Sequence changes in a minibinder against 4-hydroxybenzoyl-CoA thioesterase

The target is 4-hydroxybenzoyl-CoA thioesterase: MNDTPTLLTASADIEVPFHDVDAMNVCWHGHYLKYFEIGRAALLREFDYDYREMQASGYLWPVVEAHLKYVRPAVYGQKLEVRAQLLEHENRLKIGYEIFDRASATRLTKGYTIQVAVSAATQELQFVSPPVVFEKLERAWAR

The starting binder is: DDENRVTDVVAKSAILDGNRLTLTLELRAANGSVVEEVTFGHFPRNLRPGFQKINRFYQSFDTVVAVRWTVIEIDGADVLIRARVVPDDDDDN

Computed backbone of the complex, before any changes:
Amino acid sequence: MNDTPTLLTASADIEVPFHDVDAMNVCWHGHYLKYFEIGRAALLREFDYDYREMQASGYLWPVVEAHLKYVRPAVYGQKLEVRAQLLEHENRLKIGYEIFDRASATRLTKGYTIQVAVSAATQELQFVSPPVVFEKLERAWAR
Amino acid sequence: DDENRVTDVVAKSAILDGNRLTLTLELRAANGSVVEEVTFGHFPRNLRPGFQKINRFYQSFDTVVAVRWTVIEIDGADVLIRARVVPDDDDDN
């Protein structure tokens, strides 16, 4: 087991709005990526590296892969919890997600995204995460 | 493109300073040319001979190079590692 502190996690609350519901009367499968992003923002704030800090650091972080498994659909007005967990950071940001119904704690969806760093100045894809990522994670882990 | 695709790796150094292991790897194409030299940190809990990890480097948005590295020997701050490019099928495992 790694001497690094526990994996960094965060969660966020979402209520399914009517405009996310499709003709089958369930949340359309594509909107779960938006819900993941809400959880991701909460997670990124845990080590002070959300989208504004990413921009300020001189790096873009496009999502290059997304994987989802839909277990049970969400419906209009359903109250959800999105949990996000940092799985990898050294060469890419791999973030895992689980979406739960808040009332029953039933898992509805799981998945992950992968983001890679692109230098804003050179437009070049980075083989490794920028030093600022390690610095910010070290500070978060030290808490 | 395929002629510049990373297919090989040389471990250049691994230096332990406190709880941070700093690895330097040289990523090479099939013709032996250096595509990139990468330096990054790993934060081990219990670094020991036989430790292995896979790092996945995006050479492009469509190309991933998976590198498995193994700790062979630890001599104070100097850590001997061996690295190899491996098939990238492990995101599903």
């Amino acid at each position: 087991m790694n001497d690094t502190p526990t994996l960094l996690t965060a969660s966020a609350d979402i209520e399914v709005p009517f405009h996310d519901v499709d003709a089958m009367n369930v949340c359309w499968h594509g909107h779960y990526l938006k819900y993941f992003e809400i959880g991701r923002a909460a997670l990124l704030r845990e080590f002070d590296y959300d989208y504004r800090e990413m921009q300020a650091s001189g790096y873009l972080w496009p999502v290059v892969e997304a994987h989802l498994k839909y277990v049970r659909p969400a419906v209009y007005g359903q109250k959800l919890e999105v949990r996000a967990q940092l799985l990898e950071h050294e060469n890419r940001l791999k973030i895992g997600y689980e979406i739960f119904d808040r009332a029953s704690a039933t898992r509805l969806t799981k998945g992950y995204t992968i983001q890679v760093a692109v230098s804003a100045a050179t437009q070049e894809l980075q083989f490794v995460s920028p030093p600022v990522v390690f610095e910010k994670l070290e500070r978060a882990w030290a808490r | 493109d395929d002629e510049n695709r990373v297919t090989d790796v040389v471990a250049k150094s691994a230096i332990l300073d406190g709880n941070r292991l700093t690895l330097t790897l040289e990523l090479r194409a099939a013709n032996g040319s250096v595509v990139e030299e990468v330096t990054f940190g790993h934060f081990p809990r219990n670094l020991r001979p036989g430790f292995q990890k896979i790092n996945r480097f995006y050479q492009s948005f469509d190309t991933v190079v998976a590198v498995r590295w193994t700790v062979i020997e630890i001599d104070g701050a100097d850590v001997l590692i061996r690295a190899r490019v491996v098939p990238d099928d492990d995101d599903d495992n």

All structures and binding effects here are computed, not measured, and may be mistaken.

The first mutant carries I72→E on binder strand 5, where the isoleucine has no lasting contact with the target. Predicted binding is essentially unchanged from the start. The glutamate finds no partner either, as expected away from the interface, and the swap is not kept.

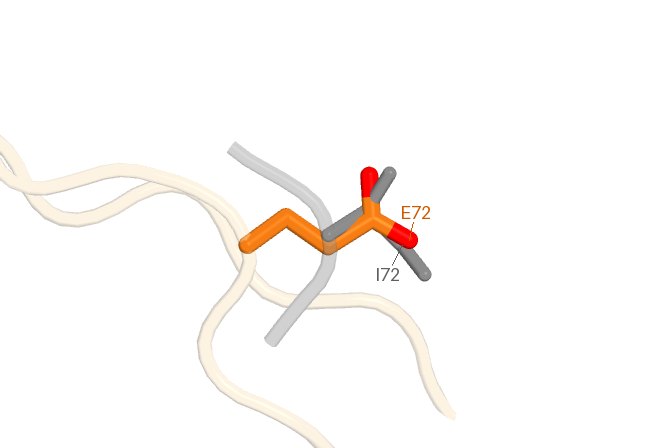
I72→E, with no target residue near enough to draw; close-ups show old side chains in gray, new ones in orange and target residues in blue. Dashes in these pictures mark polar contacts in a single prediction; only those that persist from model to model count as bonds in the text.

F61→M changes a binder loop residue that rests against target V64, V116, V118 and L125. Once it is made, the modelled interaction is largely preserved. Methionine loses V118 but reaches the others, so a flexible hydrophobic chain seems an adequate substitute for the ring. The design keeps F61.

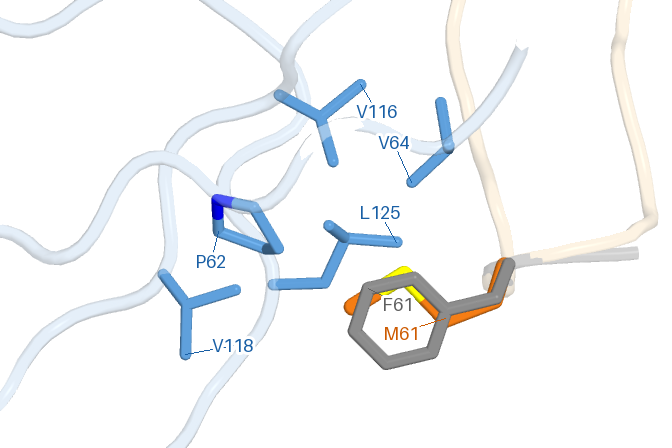
F61→M beside target P62, V64, V116, V118 and L125.

Y58→E replaces a strand 4 tyrosine that lies against target V64, R92, I114 and V116 and hydrogen-bonds to E65 and R92. In predicted binding, this is a large step backward. No reliable bound arrangement emerges, but a likely reason is that glutamate gives up the ring's packing and brings negative charge to a hydrophobic patch beside target E65.

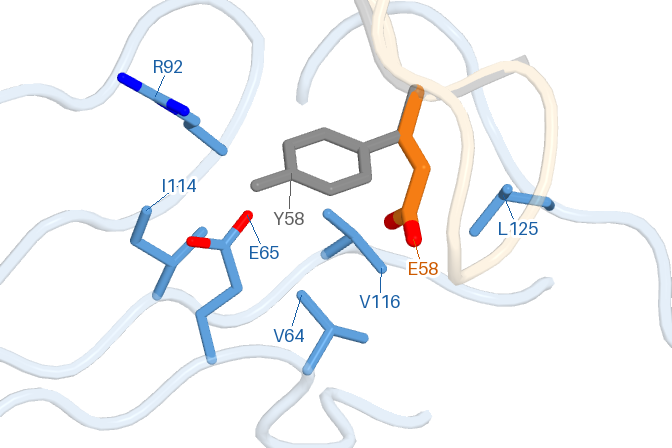
Y58→E laid onto the earlier design's pose, with target V64, E65, R92, I114, V116 and L125.

K53→E reverses the charge of a strand 4 lysine that forms a salt bridge with target E90. Predicted binding improves, making this the best design so far. The glutamate has no settled contact, but binder H42 now packs against target E90, binder F40 against target F134 and binder R45 against target T4, while some other packing is lost. The neighbours may settle better without the lysine, though the contacts don't clearly explain the gain.

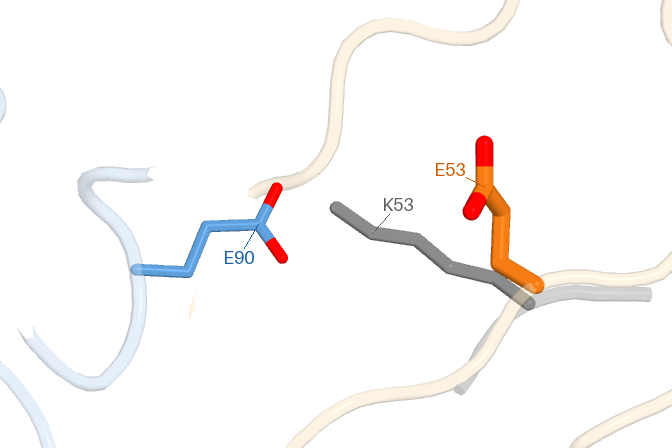
K53→E beside target E90.

With E53 carried forward, H42→S shortens a strand 3 residue that both hydrogen-bonds to target E90 and packs against it. The swap severely undermines the predicted interaction. Serine holds no stable contact, and binder N55 also loses its hydrogen bond to target E90. Serine is probably too small to engage that glutamate.

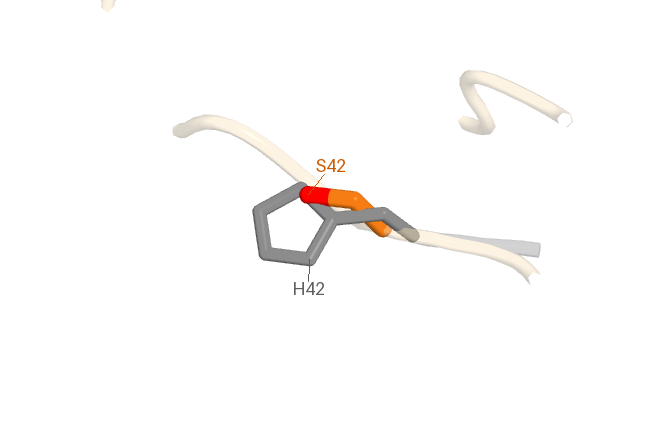
H42→S with the old binder laid onto the new pose and no target residue near enough to draw.

The next mutant combines N19→R, G41→P and H42→S. The loop asparagine has no regular partner, the glycine grazes target E90 and F134, and the histidine holds target E90. For computed binding, the set is a step back from the best design so far. Proline packs against target F134, while arginine and serine stay unengaged. The loss is milder than with H42→S alone, perhaps through the proline's packing, though its effect is not isolated.

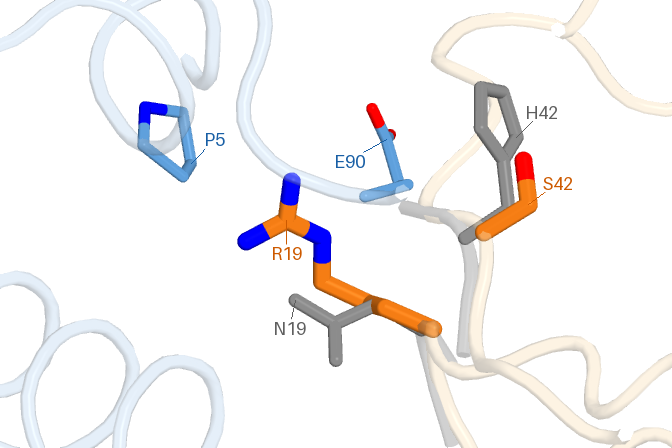
N19→R and H42→S with target P5 and E90.

E36→Y, F40→E and S60→Q come together. Binder E36 leans on target F127, binder F40 sits against target E90, V128 and F134, and binder S60 just brushes target L125. Predicted binding is much weaker, and the complex is too uncertain to read contacts from. I suspect the carboxylate at position 40, placed among hydrophobic groups and beside target E90, but any of the swaps could contribute.

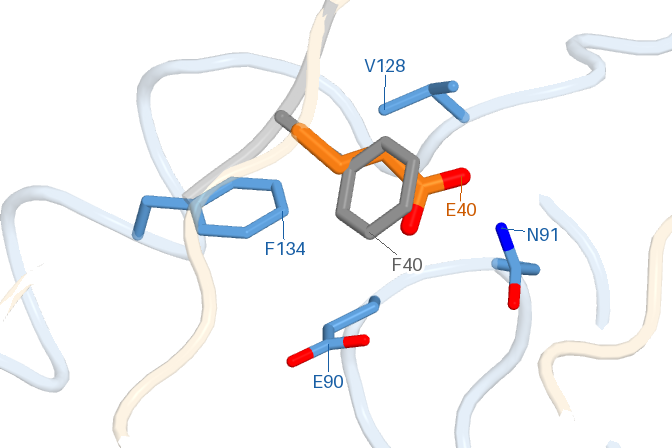
F40→E laid onto the earlier design's pose, with target E90, N91, V128 and F134.

Another mutant joins E36→K, F43→Y and D90→E. Binder E36 touches target F127, the loop phenylalanine lies against target P5, E138 and W141, and binder D90 has no persistent contact. With these swaps the modelled interaction is strengthened, and all three join E53 in the best design so far. The lysine and tyrosine retain the old packing, and the tyrosine adds a hydrogen bond to target E138. The longer binder E90 forms salt bridges with target R92 and K94, although it also approaches the acidic target E65 and E88. The new polar contacts plausibly help, but no single swap can take the credit.

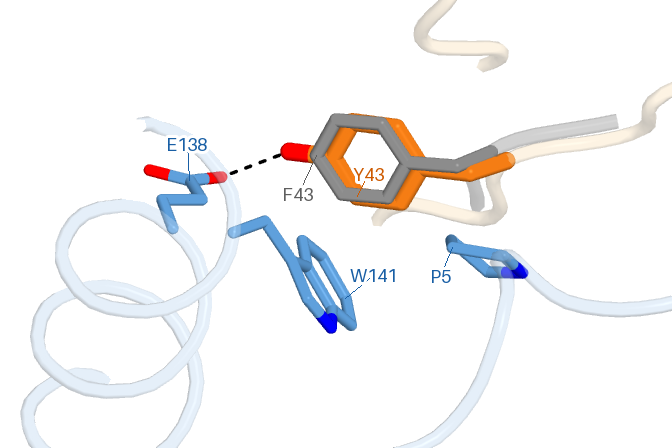
F43→Y with target P5, E138 and W141.

N19→R now appears alone, at a loop position with no steady hold on the target. In predicted binding it is neither a clear gain nor a loss. The arginine only skims target D3 and T4, probably too lightly to matter, and N19 stays.

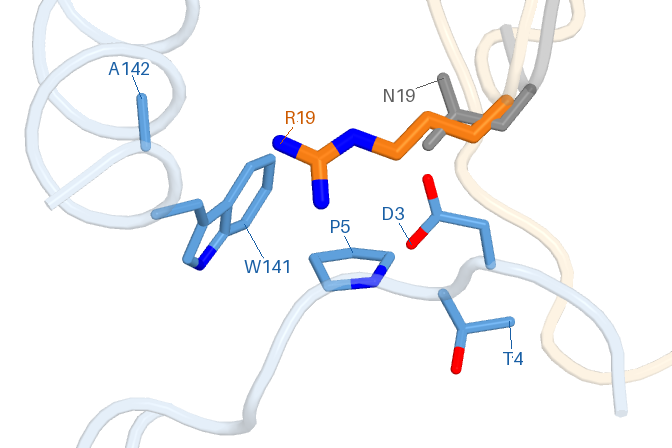
N19→R with target D3, T4, P5, W141 and A142.

H42→S returns in the updated design, where the histidine still packs and hydrogen-bonds with target E90. Predicted binding is again far weaker. Serine hardly reaches that glutamate, binder E53 now sits near its like charge, and the hydrogen bonds from binder N55 to target E90 and from the binder R56 backbone to target N91 disappear. The repeat suggests that a direct hold on target E90 matters.

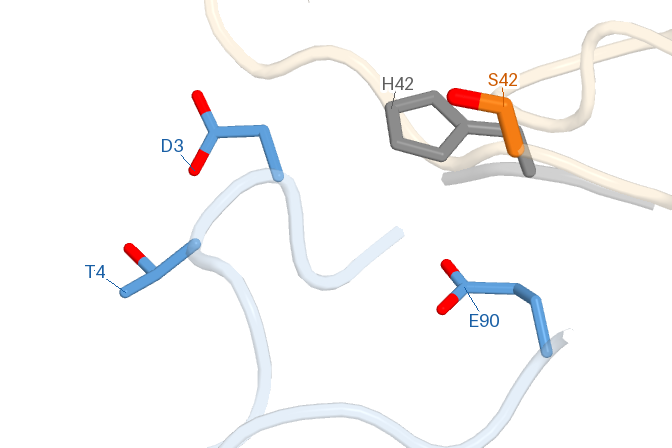
H42→S with target D3, T4 and E90.

N19→R, Y58→R and D78→R introduce arginines together. Of the old residues only the tyrosine engages the target, covering its V64, R92, I114, V116 and L125 and hydrogen-bonding to E65 and R92. Once they are made, the computed interaction is badly undermined. Binder R19 pairs with target D3, and binder R78 stays free. Binder R58 forms a salt bridge with target E65 but packs only against V116. The new charge pairs apparently cannot replace the tyrosine's broad packing, a reading consistent with Y58→E, though not isolated here.

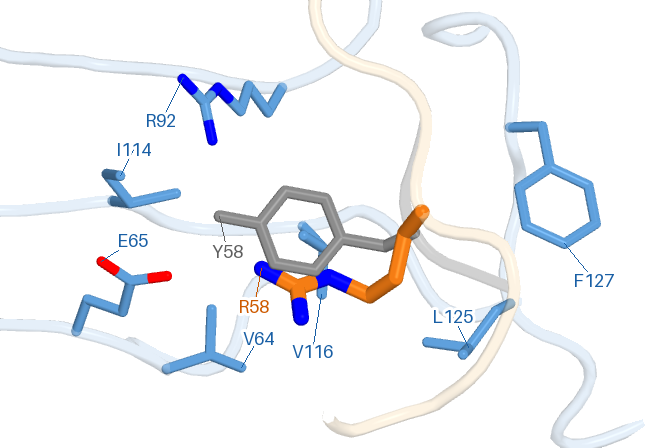
Y58→R with target V64, E65, R92, I114, V116, L125 and F127.

Next come V38→W, F40→N and D91→L. The valine touches target F127 and V128, the phenylalanine touches target E90 and V128, and the aspartate lies near the like charge of target E65. Together they are a large setback for predicted binding. Tryptophan keeps only target V128, asparagine meets target V128 and F134, and leucine finds no partner. Binder H42 and N55 lose their hydrogen bonds to the target, so reshaping strand 3 may disturb the adjacent polar contacts, although the blame cannot be divided.

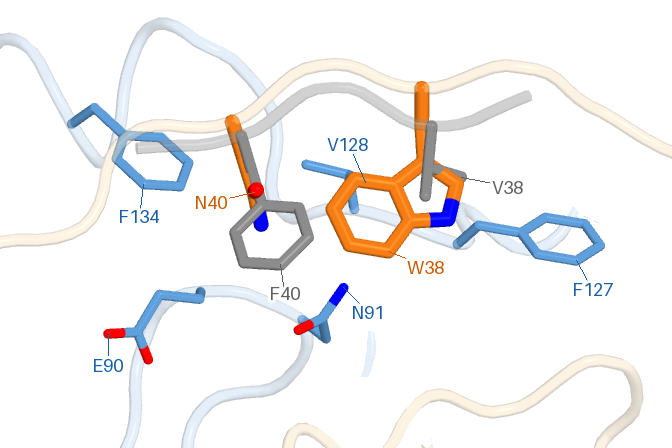
F40→N and V38→W with target E90, N91, F127, V128 and F134.

R45→V replaces a loop arginine that lies along target P5 and T6 and hydrogen-bonds to T6. Predicted binding stays about level with the best design so far. Valine retains only target P5, suggesting that the hydrogen bond to this terminal segment adds little. R45 is retained.

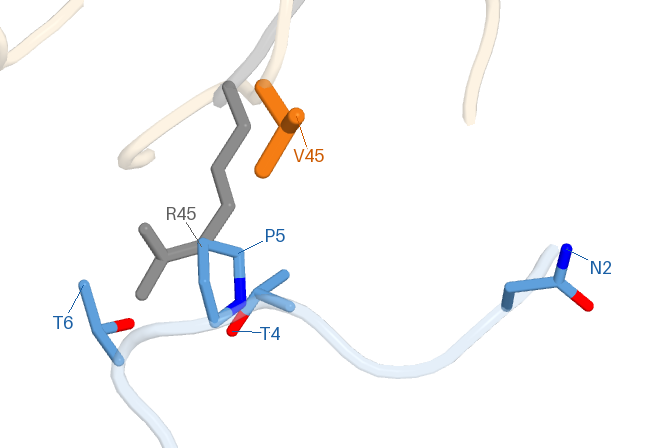
R45→V with target N2, T4, P5 and T6.

H42→T puts threonine in place of the histidine that holds target E90. With this swap the modelled interaction is roughly preserved, and the design keeps H42. Threonine maintains both the hydrogen bond and the packing, presumably helped by the methyl group that serine lacks. The bonds from binder N55 to target E90 and binder R56 to target N91 vanish here too, so their loss alone is unlikely to explain the serine result.

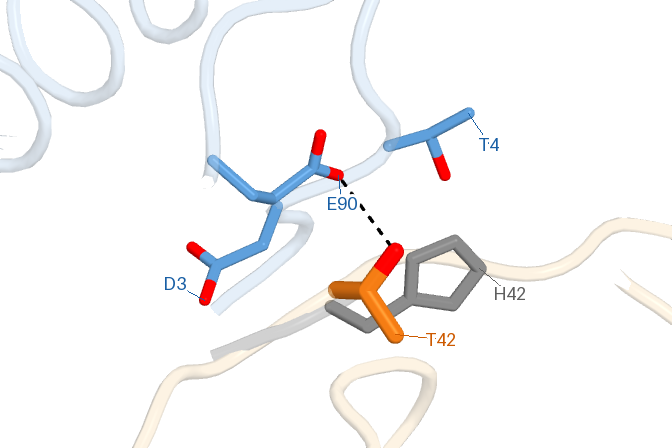
H42→T with target D3, T4 and E90.

E37→T, H42→T and E90→D are then combined in the binder. Its E37 has no regular contact, its H42 holds target E90, and its own E90 pairs with target R92 and K94. In predicted binding, this is a step backward. Binder T37 stays free and T42 keeps its hold, but the shorter D90 loses the salt bridges and only grazes target H67. Since H42→T alone is tolerated, lost reach at binder position 90 is the likeliest cause, though E37→T is not tested separately.

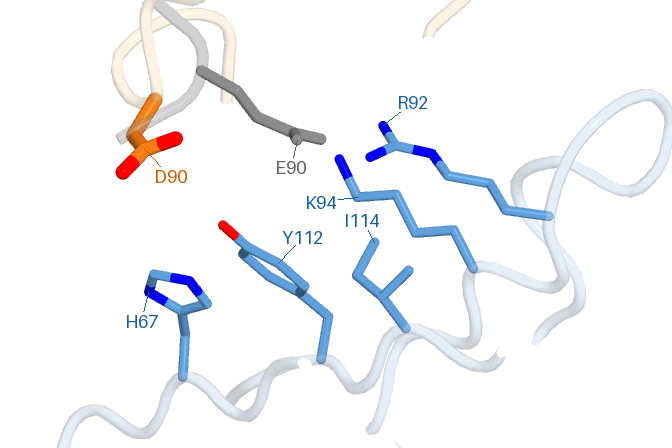
Binder E90→D with target H67, R92, K94, Y112 and I114.

P44→M, F51→Y and F57→V change two residues without stable target contacts and, at position 57, a strand 4 ring lying against target N91 and F127. Predicted binding weakens sharply. Methionine brushes target T4, the new tyrosine stays free, and valine touches the same partners as the ring. Elsewhere, binder Y43 lets go of target E138 and binder H42 stops packing against target E90. Valine may fill the space poorly, or losing the proline may loosen the loop bearing Y43; this mutant cannot distinguish the two.

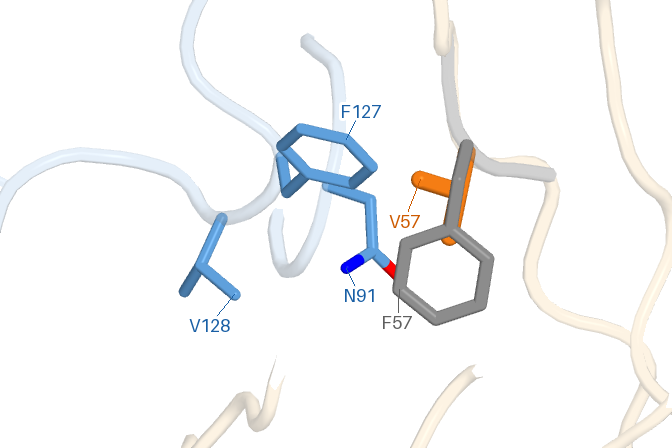
F57→V with target N91, F127 and V128.

The best design overall carries E36→K, F43→Y, K53→E and D90→E. Its interface is modelled with confidence, and it is predicted to bind far better than the start: DDENRVTDVVAKSAILDGNRLTLTLELRAANGSVVKEVTFGHYPRNLRPGFQEINRFYQSFDTVVAVRWTVIEIDGADVLIRARVVPDDEDDN

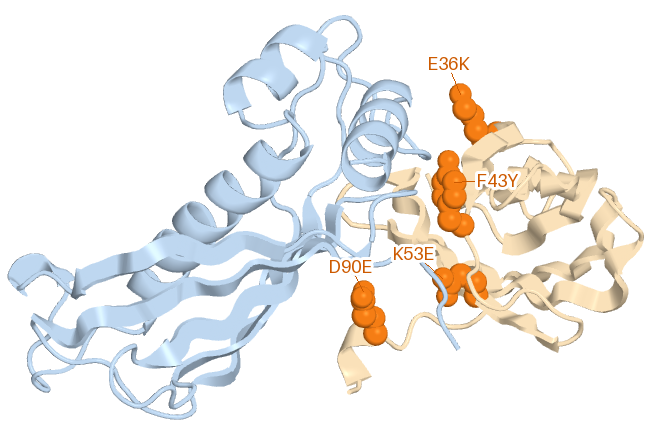
The final complex, with the target in pale blue, the binder in pale orange and side chains that differ from the start as orange spheres.

The predictions favor a binder whose strands 3 and 4 and nearby loops cover the target's hydrophobic patches. Binder position 58 suits tyrosine, which packs over target V64, I114 and V116 while bonding to E65 and R92, and binder position 61 accepts phenylalanine or methionine. Binder V38, F40 and F57 are best retained around target F127 and V128, though that evidence comes from combined swaps. Binder position 42 needs a side chain that both packs and hydrogen-bonds with target E90, as histidine and threonine do.

At the edges, the predictions prefer glutamate to lysine at binder position 53. They also favor, as a set, binder K36, Y43 bonding to target E138, and a glutamate at position 90 long enough to reach target R92 and K94. The changes to avoid are serine at binder position 42, charge at 58 and probably polar residues at 40. Salt bridges alone are a poor guide here, since one can be lost while predicted binding improves and others gained while it falls.